The target was a DinB family protein from Planococcaceae: MMITRYLQNGLQGKYAHYQTDMLFNGLSWEMAGEKPEGSPHSVWELLFHMNYWQDFILAEMHEEKTESPEDLSESWPSSPFPSNEKEYTDAVTQFLKSLGRATQQASKDSLEEGLDGRKRTSADLLMVLINHNSYHAGQVVFARKLIGAWPPPDAEEKEE

The starting design was a 65-residue helical minibinder: PNIYKMTADEAYSYARALLADHLENGSKAARAELYKVIARLRVVFADQPMFQYFLSKMQDAADKN

Predicted structure:
């Protein structure tokens, strides 16, 4: 119960950054491909990369046969731009769907059970995911600010 | 090899090869080199959090064997 709340709050960045499931709100696929001067990545590159590792970690939690990738460069797209609008919107949908799956994993009874005969648990893997998503969430916000696409429109409508 | 000149993919492959040599052949020299390499790679690729995670997994595997 307590650990579930901590993990779910962490997945949304409660203690560190803008809510994870809103990071890409209001960003067009054209703007997502803009690579600002001084940033190593476009928002598209970051979204692709975050999807790659989020889904990798989720697969590891389900004890699917996941081996370390041969090349870490596979986690990055070949272009700073999405090929088209559908590719971008599908990737945003994929990210949110997988984030929802991770959120559901945080409430499972097996959180602290070992995986694969290793000492790592689903809770450990959720912490890896939280750290990775939060690390890149900062980059997403900075990249959006550099291209003039921050804040998202719906953030301006909310009172905090 | 000069780790500071390696790409992330080359460095990752090199570290994995050292771990494999240790686990498969019992090479103490490979294990010792792996620990040195991990320490350096944590610095060189500090901006790659999944690389840090995989380095930690390699270290754990070497520690167990």
């Amino acid at each position: 119960m307590m650990i579930t709340r901590y993990l779910q709050n962490g997945l949304q960045g409660k203690y560190a950054h803008y809510q994870t499931d809103m990071l890409f709100n209001g960003l067009s696929w054209e703007m997502a491909g803009e690579k600002p001067e001084g940033s190593p990545h476009s928002v598209w590159e970051l979204l692709f990369h975050m999807n790659y590792w989020q889904d990798f970690i989720l697969a590891e939690m389900h004890e699917e046969k996941t081996e370390s990738p041969e090349d870490l460069s596979e986690s990055w797209p070949s272009s700073p731009f999405p090929s088209n609008e559908k590719e971008y919107t599908d990737a945003v949908t994929q990210f949110l769907k997988s984030l929802g799956r991770a959120t559901q994993q945080a409430s499972k009874d097996s959180l602290e059970e070992g995986l694969d005969g290793r000492k790592r648990t689903s809770a450990d893997l959720l912490m890896v995911l939280i750290n990775h998503n939060s690390y890149h969430a900062g980059q997403v916000v900075f990249a959006r600010k550099l291209i003039g696409a921050w804040p998202p429109p719906d953030a301006e409508e909310k009172e905090e | 090899p000069n780790i500071y000149k390696m790409t992330a993919d080359e460095a990752y492959s090199y570290a994995r090869a050292l771990l494999a040599d240790h686990l498969e052949n019992g090479s103490k020299a490979a294990r010792a080199e792996l620990y040195k390499v991990i320490a350096r790679l944590r610095v060189v690729f500090a901006d790659q959090p999944m690389f840090q995670y995989f380095l930690s997994k390699m270290q754990d595997a070497a520690d167990k064997n």

The site centred on a hydrophobic patch formed by the target's Trp53, Phe56, Leu72 and Val128, bordered by His132, Tyr135, the charged Glu60 and Arg120, and a loop running from Ser68 to Asp71. The binder laid helix 3 across the patch and helix 1 beside the loop. All structures and effects on binding described here were computed, not measured.

The first candidate, Arg16Thr + Met50Val, ranked far lower than the start. Binder Arg16, in helix 1, had grazed target Pro69 and Glu70, while Met50, in helix 3, had rested against target Trp53, Ile57, Val128 and His132. No reliable pose emerged to show what the shorter, branched replacements did.

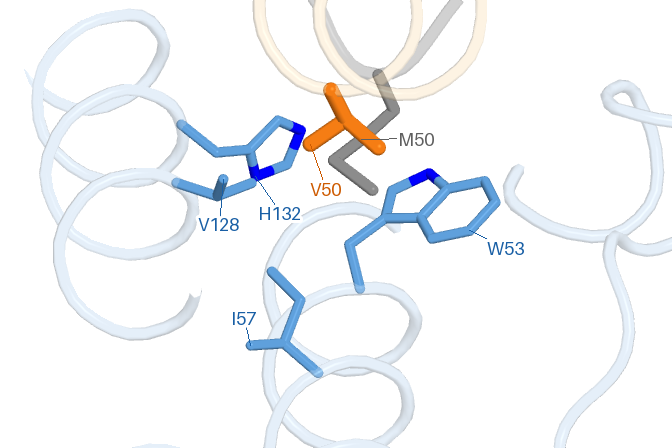
Met50Val laid onto the earlier pose, with the old side chain gray, the new one orange, and target Trp53, Ile57, Val128 and His132 blue. Here and below, any dashes link polar atoms that lie close in one sampled model; the text follows the consensus of the predictions, so the two can differ.

Met50Ser + Phe51Met was predicted to be damaging. It placed a small polar group at the hydrophobic patch and removed the binder ring that touched target Leu72. The complex was too uncertain to separate these effects.

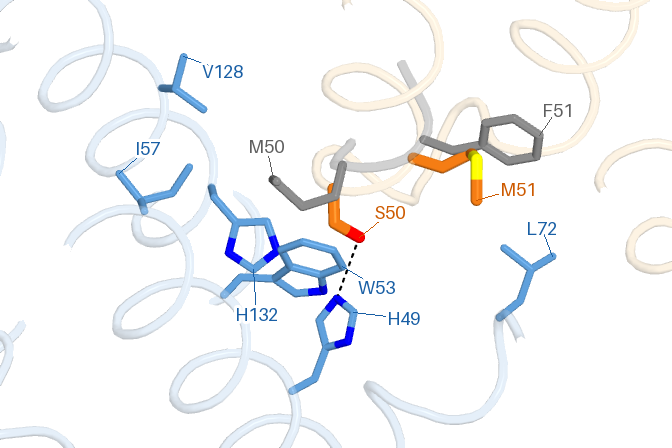
Met50Ser + Phe51Met near target Trp53, Leu72 and His132.

With Tyr12Met + Lys57Leu, the ranking was essentially unchanged, and the start was retained. Binder Met12 lost the tyrosine's hydrogen bonds to target Ser68 and Pro69, and Leu57 exchanged a salt bridge with target Glu60 for packing against Arg120. That packing, and a new hydrogen bond from binder Tyr53 to the same arginine, may have offset the losses.

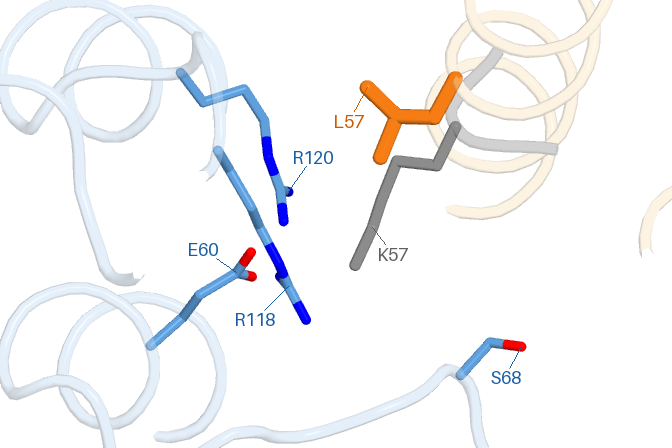
Lys57Leu beside target Glu60, Arg118 and Arg120.

Arg16His + Tyr53Arg made the modelled interaction much weaker. Binder Tyr53 had hydrogen-bonded to target Glu60 and leaned on Arg120 and Val128. An arginine there might be repelled by Arg120, although the candidate could not be placed with confidence.

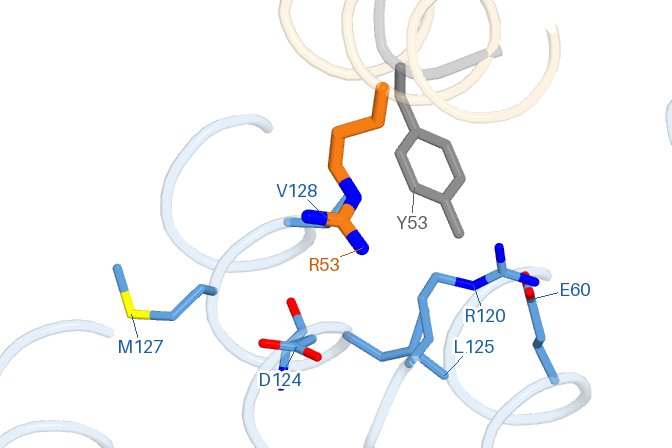
Tyr53Arg superimposed on the earlier pose, near target Glu60, Arg120 and Val128.

Arg16Met + His22Phe + Phe51Ile ranked far lower. Binder Arg16 had been a marginal contact, His22 had made no steady one, and Phe51 had touched target Leu72. These modest contacts did not explain so large a drop, and the new pose was unreliable.

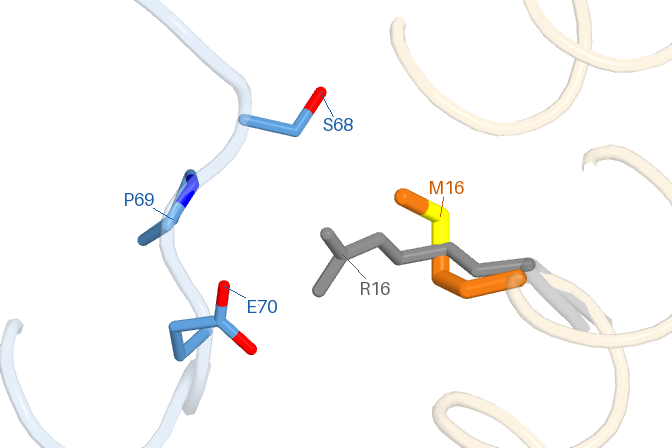
Arg16Met laid onto the earlier pose, beside target Ser68, Pro69 and Glu70.

For Tyr12Gly + Tyr53Met + Lys57Gln, the modelled interaction got weaker. The mutations removed both binder side chains that bonded to target Glu60, along with the tyrosine that held the target loop. Those losses plausibly mattered, but no trustworthy structure was available to confirm it.

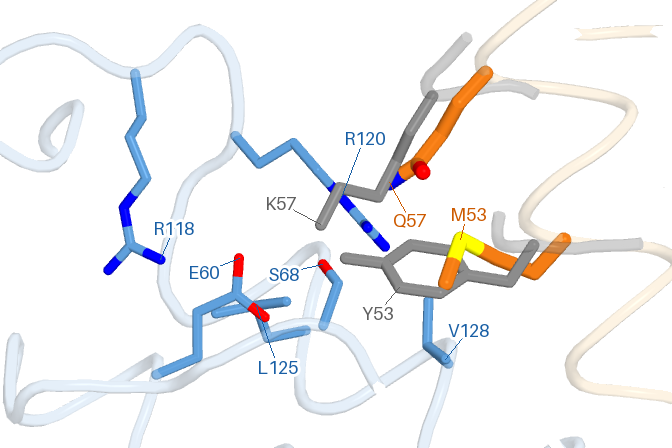
Tyr53Met + Lys57Gln near target Glu60, Arg120 and Val128.

Asp47Met + Tyr53Ile was predicted to be severely damaging. Binder Asp47, in the loop before helix 3, had bonded to target Tyr135 through its backbone, which methionine could in principle also do. Isoleucine, however, could not reproduce the tyrosine's bond to target Glu60. With the pose unresolved, this remained only a possible cause.

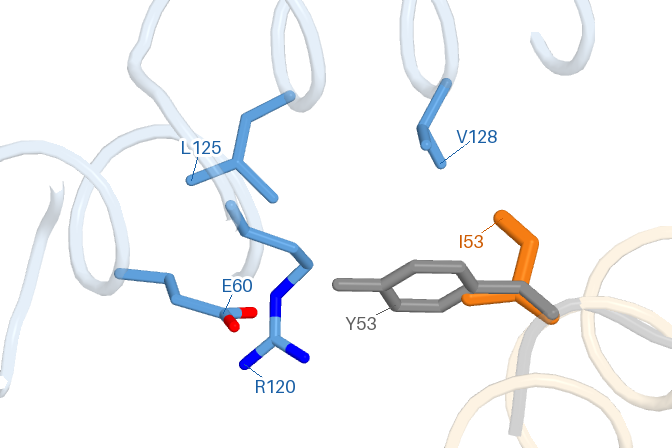
Tyr53Ile overlaid on the earlier pose, among target Glu60, Arg120, Leu125 and Val128.

The candidate Asp9Lys + Phe54Trp ranked lower. Binder Asp9 had hydrogen-bonded to target Leu72 and Ser73 despite the like charge of nearby Asp71. Binder Phe54 had nestled among target Trp53, Phe56, Ser68, Pro69 and Leu72. Tryptophan may have been too bulky there, though its placement was uncertain.

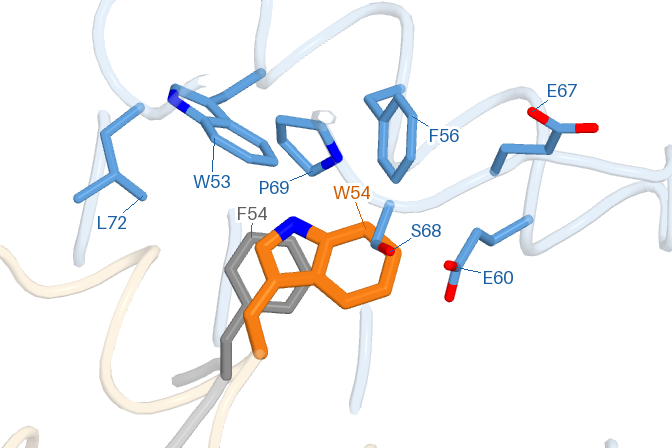
Phe54Trp among target Trp53, Phe56, Ser68, Pro69 and Leu72.

With Asp9Gln + Phe45Leu, the modelled interaction got stronger, and this candidate became the running best. Binder Gln9 bonded to the backbone of target Glu70 and Leu72 without placing a negative charge beside Asp71. Leu45, in binder helix 2, reached target Leu72, whereas phenylalanine had made no steady contact. Either gain could have outweighed losses elsewhere, including the bond from binder Tyr12 to target Pro69.

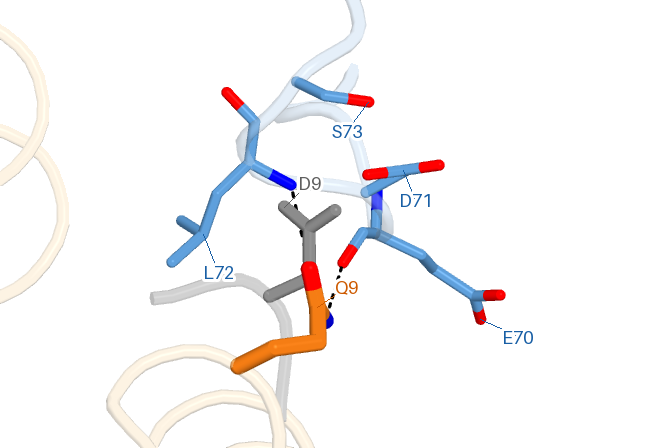
Asp9Gln beside target Glu70, Asp71, Leu72 and Ser73.

Phe51Met + Lys64Asp was predicted to be advantageous and was also carried forward. Binder Met51 kept the ring's contacts with target Trp53 and Leu72 but released Pro69, whose backbone again bonded to binder Tyr12. The flexible methionine may have let that loop settle. Binder position 64 made no steady contact before or after, but a longer-range effect of its charge reversal remained possible.

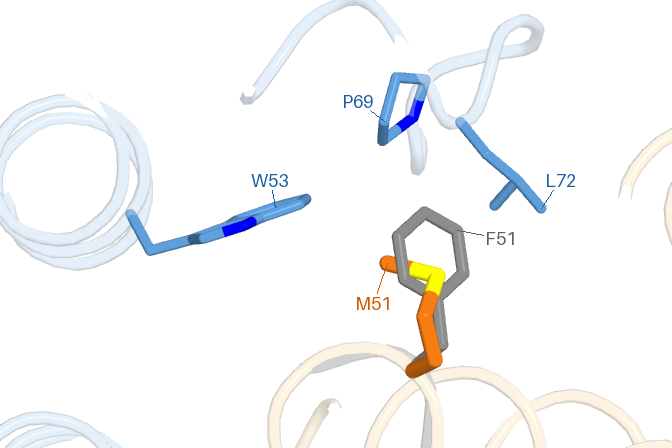
Phe51Met with target Trp53, Pro69 and Leu72.

Met50Phe + Tyr53Gly ranked far lower than the new running best. Binder Phe50 kept methionine's partners and added target Phe56, while Gly53 lost the contact with target Val128. Crowding by the ring, loss of the tyrosine or a loosened helix could each have contributed.

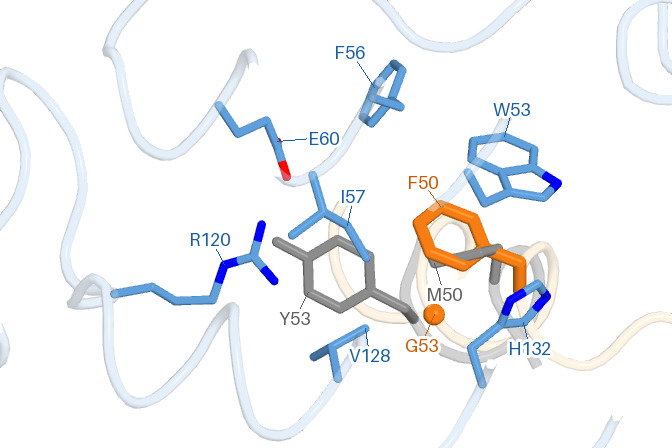
Met50Phe + Tyr53Gly near target Trp53, Phe56, Val128 and His132.

Met50Asp + Tyr53Phe weakened the modelled interaction sharply. Binder Asp50 gained a hydrogen bond to target His49 but lost Ile57, Val128 and His132, while binder Phe53 lay against target Leu125 and Val128. Binder Tyr12 and Arg16 also lost their bonds to target Ser68. One likely cost was stripping water from a carboxylate in hydrophobic surroundings.

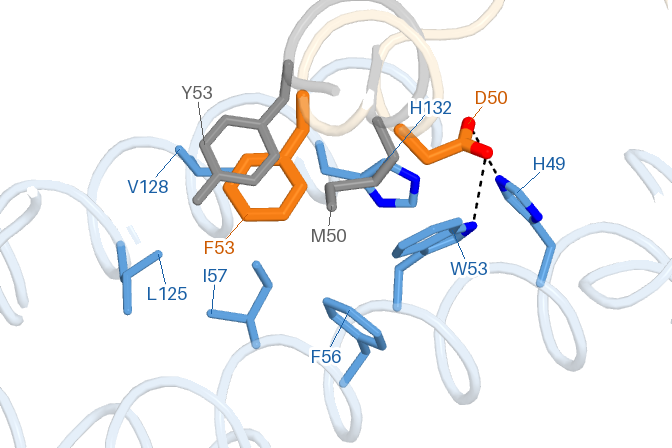
Met50Asp + Tyr53Phe near target His49, Trp53, Leu125 and Val128.

Ala46Asn + Met50Val ranked lower. In the binder loop, Asn46 made a backbone hydrogen bond to target Tyr135, which alanine had only brushed. Binder Val50 kept target Trp53 and His132 but no longer reached Ile57 or Val128. Its branching close to the backbone may have fitted this helical position poorly.

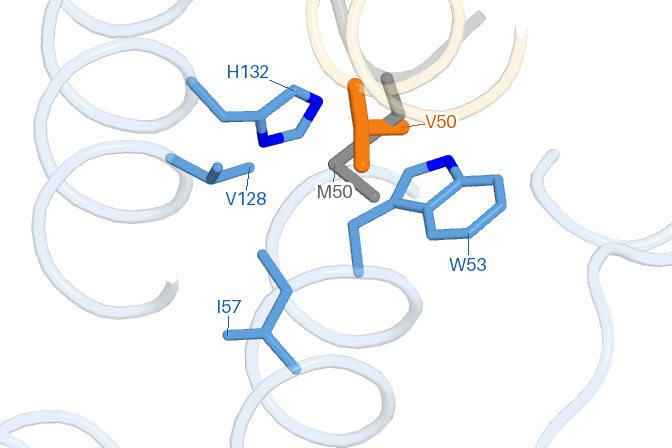
Met50Val with target Trp53, Ile57, Val128 and His132.

Arg16Ser + Met50Arg + Phe54Trp was predicted to be highly damaging. In the running best, binder Arg16 bonded to target Ser68 and lay against Glu70, probably beyond a serine's reach. The other mutations brought charge and bulk to the hydrophobic patch, and no dependable complex was obtained.

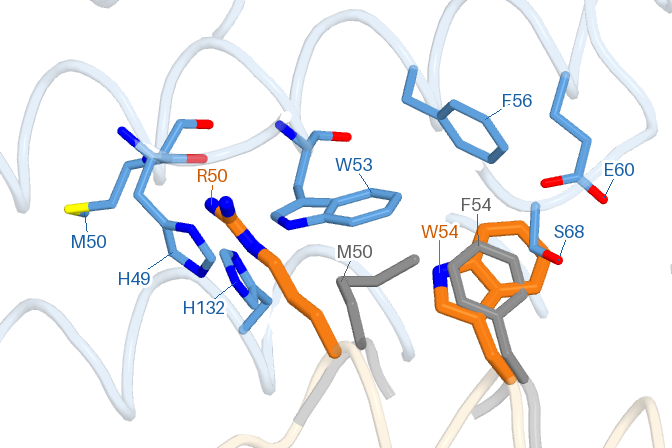
Phe54Trp + Met50Arg laid onto the earlier pose, near target His49, Trp53, Phe56 and His132.

After Gln9Phe + Met50Leu, the modelled interaction was much weaker. Phenylalanine lacked the amide with which binder Gln9 could bond to the target backbone, and leucine changed the shape presented to target Trp53 and His132. The binding arrangement was too doubtful to assign the cause.

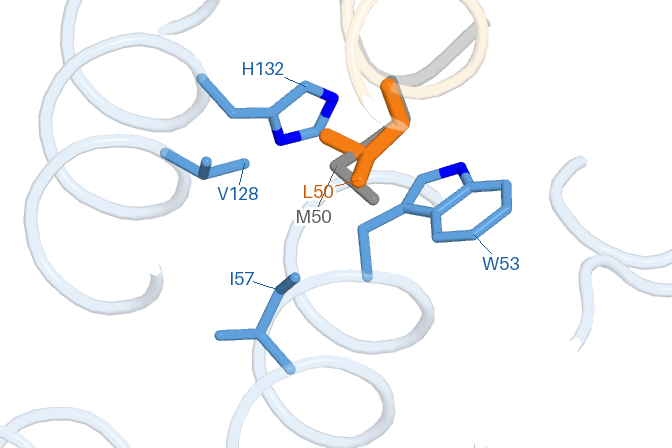
Met50Leu among target Trp53, Ile57, Val128 and His132.

Asp47Gly + Tyr53His ranked lower. Binder position 47 still only skimmed target Tyr135 and His136, and binder His53 kept target Val128 while adding Arg120. Binder Phe54 slipped away from target Pro69, but otherwise the contacts offered little explanation.

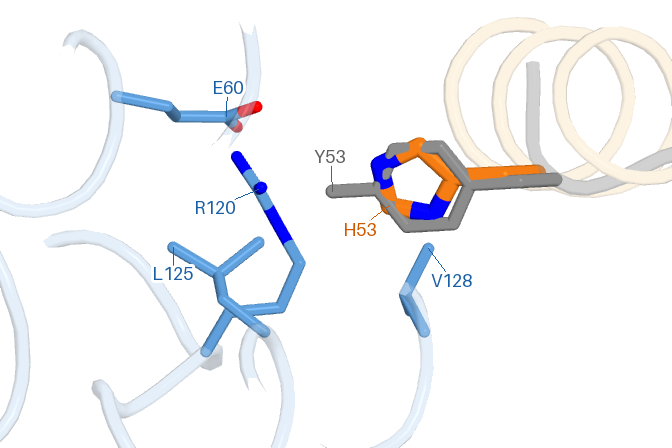
Tyr53His beside target Glu60, Arg120, Leu125 and Val128.

Gln48Glu + Met50Gly + Phe54Ile ranked higher and became the running best. In the binder loop, Glu48 hydrogen-bonded to and packed against target Trp76, which glutamine had scarcely reached. Binder Ile54 kept the phenylalanine's partners, whereas Gly50 gave up nearly all of methionine's packing. Binder Pro49 gained contact with target His136, and binder Tyr53 with target Glu60. Smaller side chains may have let helix 3 seat differently, but no mutation could be credited alone.

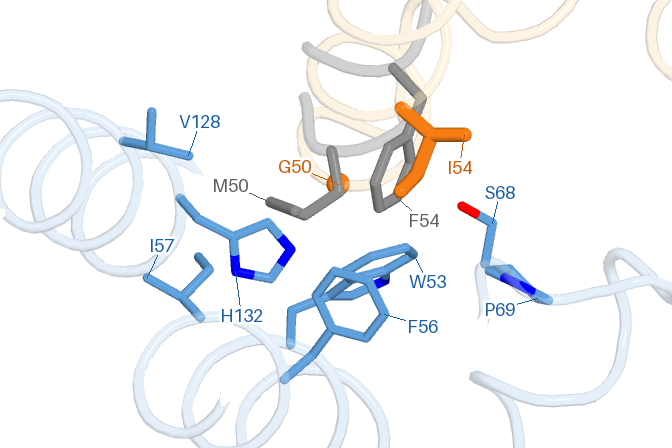
Phe54Ile + Met50Gly near target Trp53, Phe56, Pro69 and His132.

This last candidate was the best overall and ranked far higher than the start. It carried Asp9Gln + Phe45Leu + Gln48Glu + Met50Gly + Phe51Met + Phe54Ile + Lys64Asp, and its interface was predicted with confidence.

Its sequence was: PNIYKMTAQEAYSYARALLADHLENGSKAARAELYKVIARLRVVLADEPGMQYILSKMQDAADDN

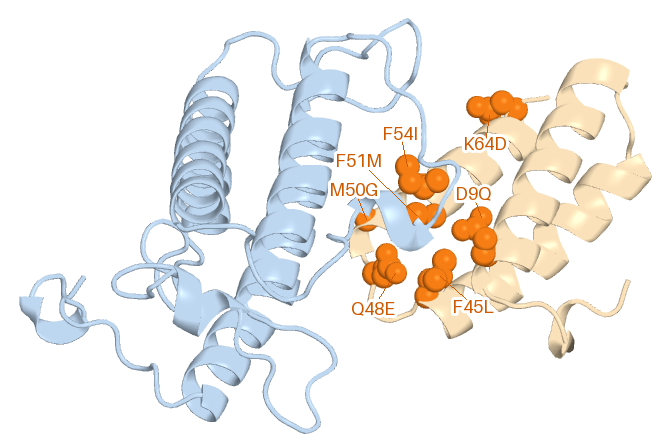
The final complex, with the target pale blue, the binder pale orange and side chains that differ from the start as orange spheres.

Against this target, the predictions favored a binder with medium-sized hydrophobic side chains at the centre: Leu45 on target Leu72, Met51 on Trp53 and Leu72, and Ile54 on Trp53 and Phe56. Binder Pro49 covered target His132, Tyr135 and His136. Around this core they favored polar partners, with the binder's neutral Gln9, Tyr12 and Arg16 bonding to the target backbone between Pro69 and Leu72, and its Glu48 engaging target Trp76. Binder Tyr53 and Lys57 met target Glu60, and binder Asp60 paired with target Arg120.

The predictions also favored keeping binder Arg16 and Tyr53, since every candidate replacing either ranked lower, whereas Tyr12Met + Lys57Leu was tolerated. They disfavored candidates with lysine or phenylalanine at binder position 9, or tryptophan at 54. At position 50 they favored methionine, or glycine alongside Glu48 and Ile54, over the branched, aromatic, polar and charged alternatives tried. Because mutations always came in groups, these preferences applied to combinations more firmly than to any single residue.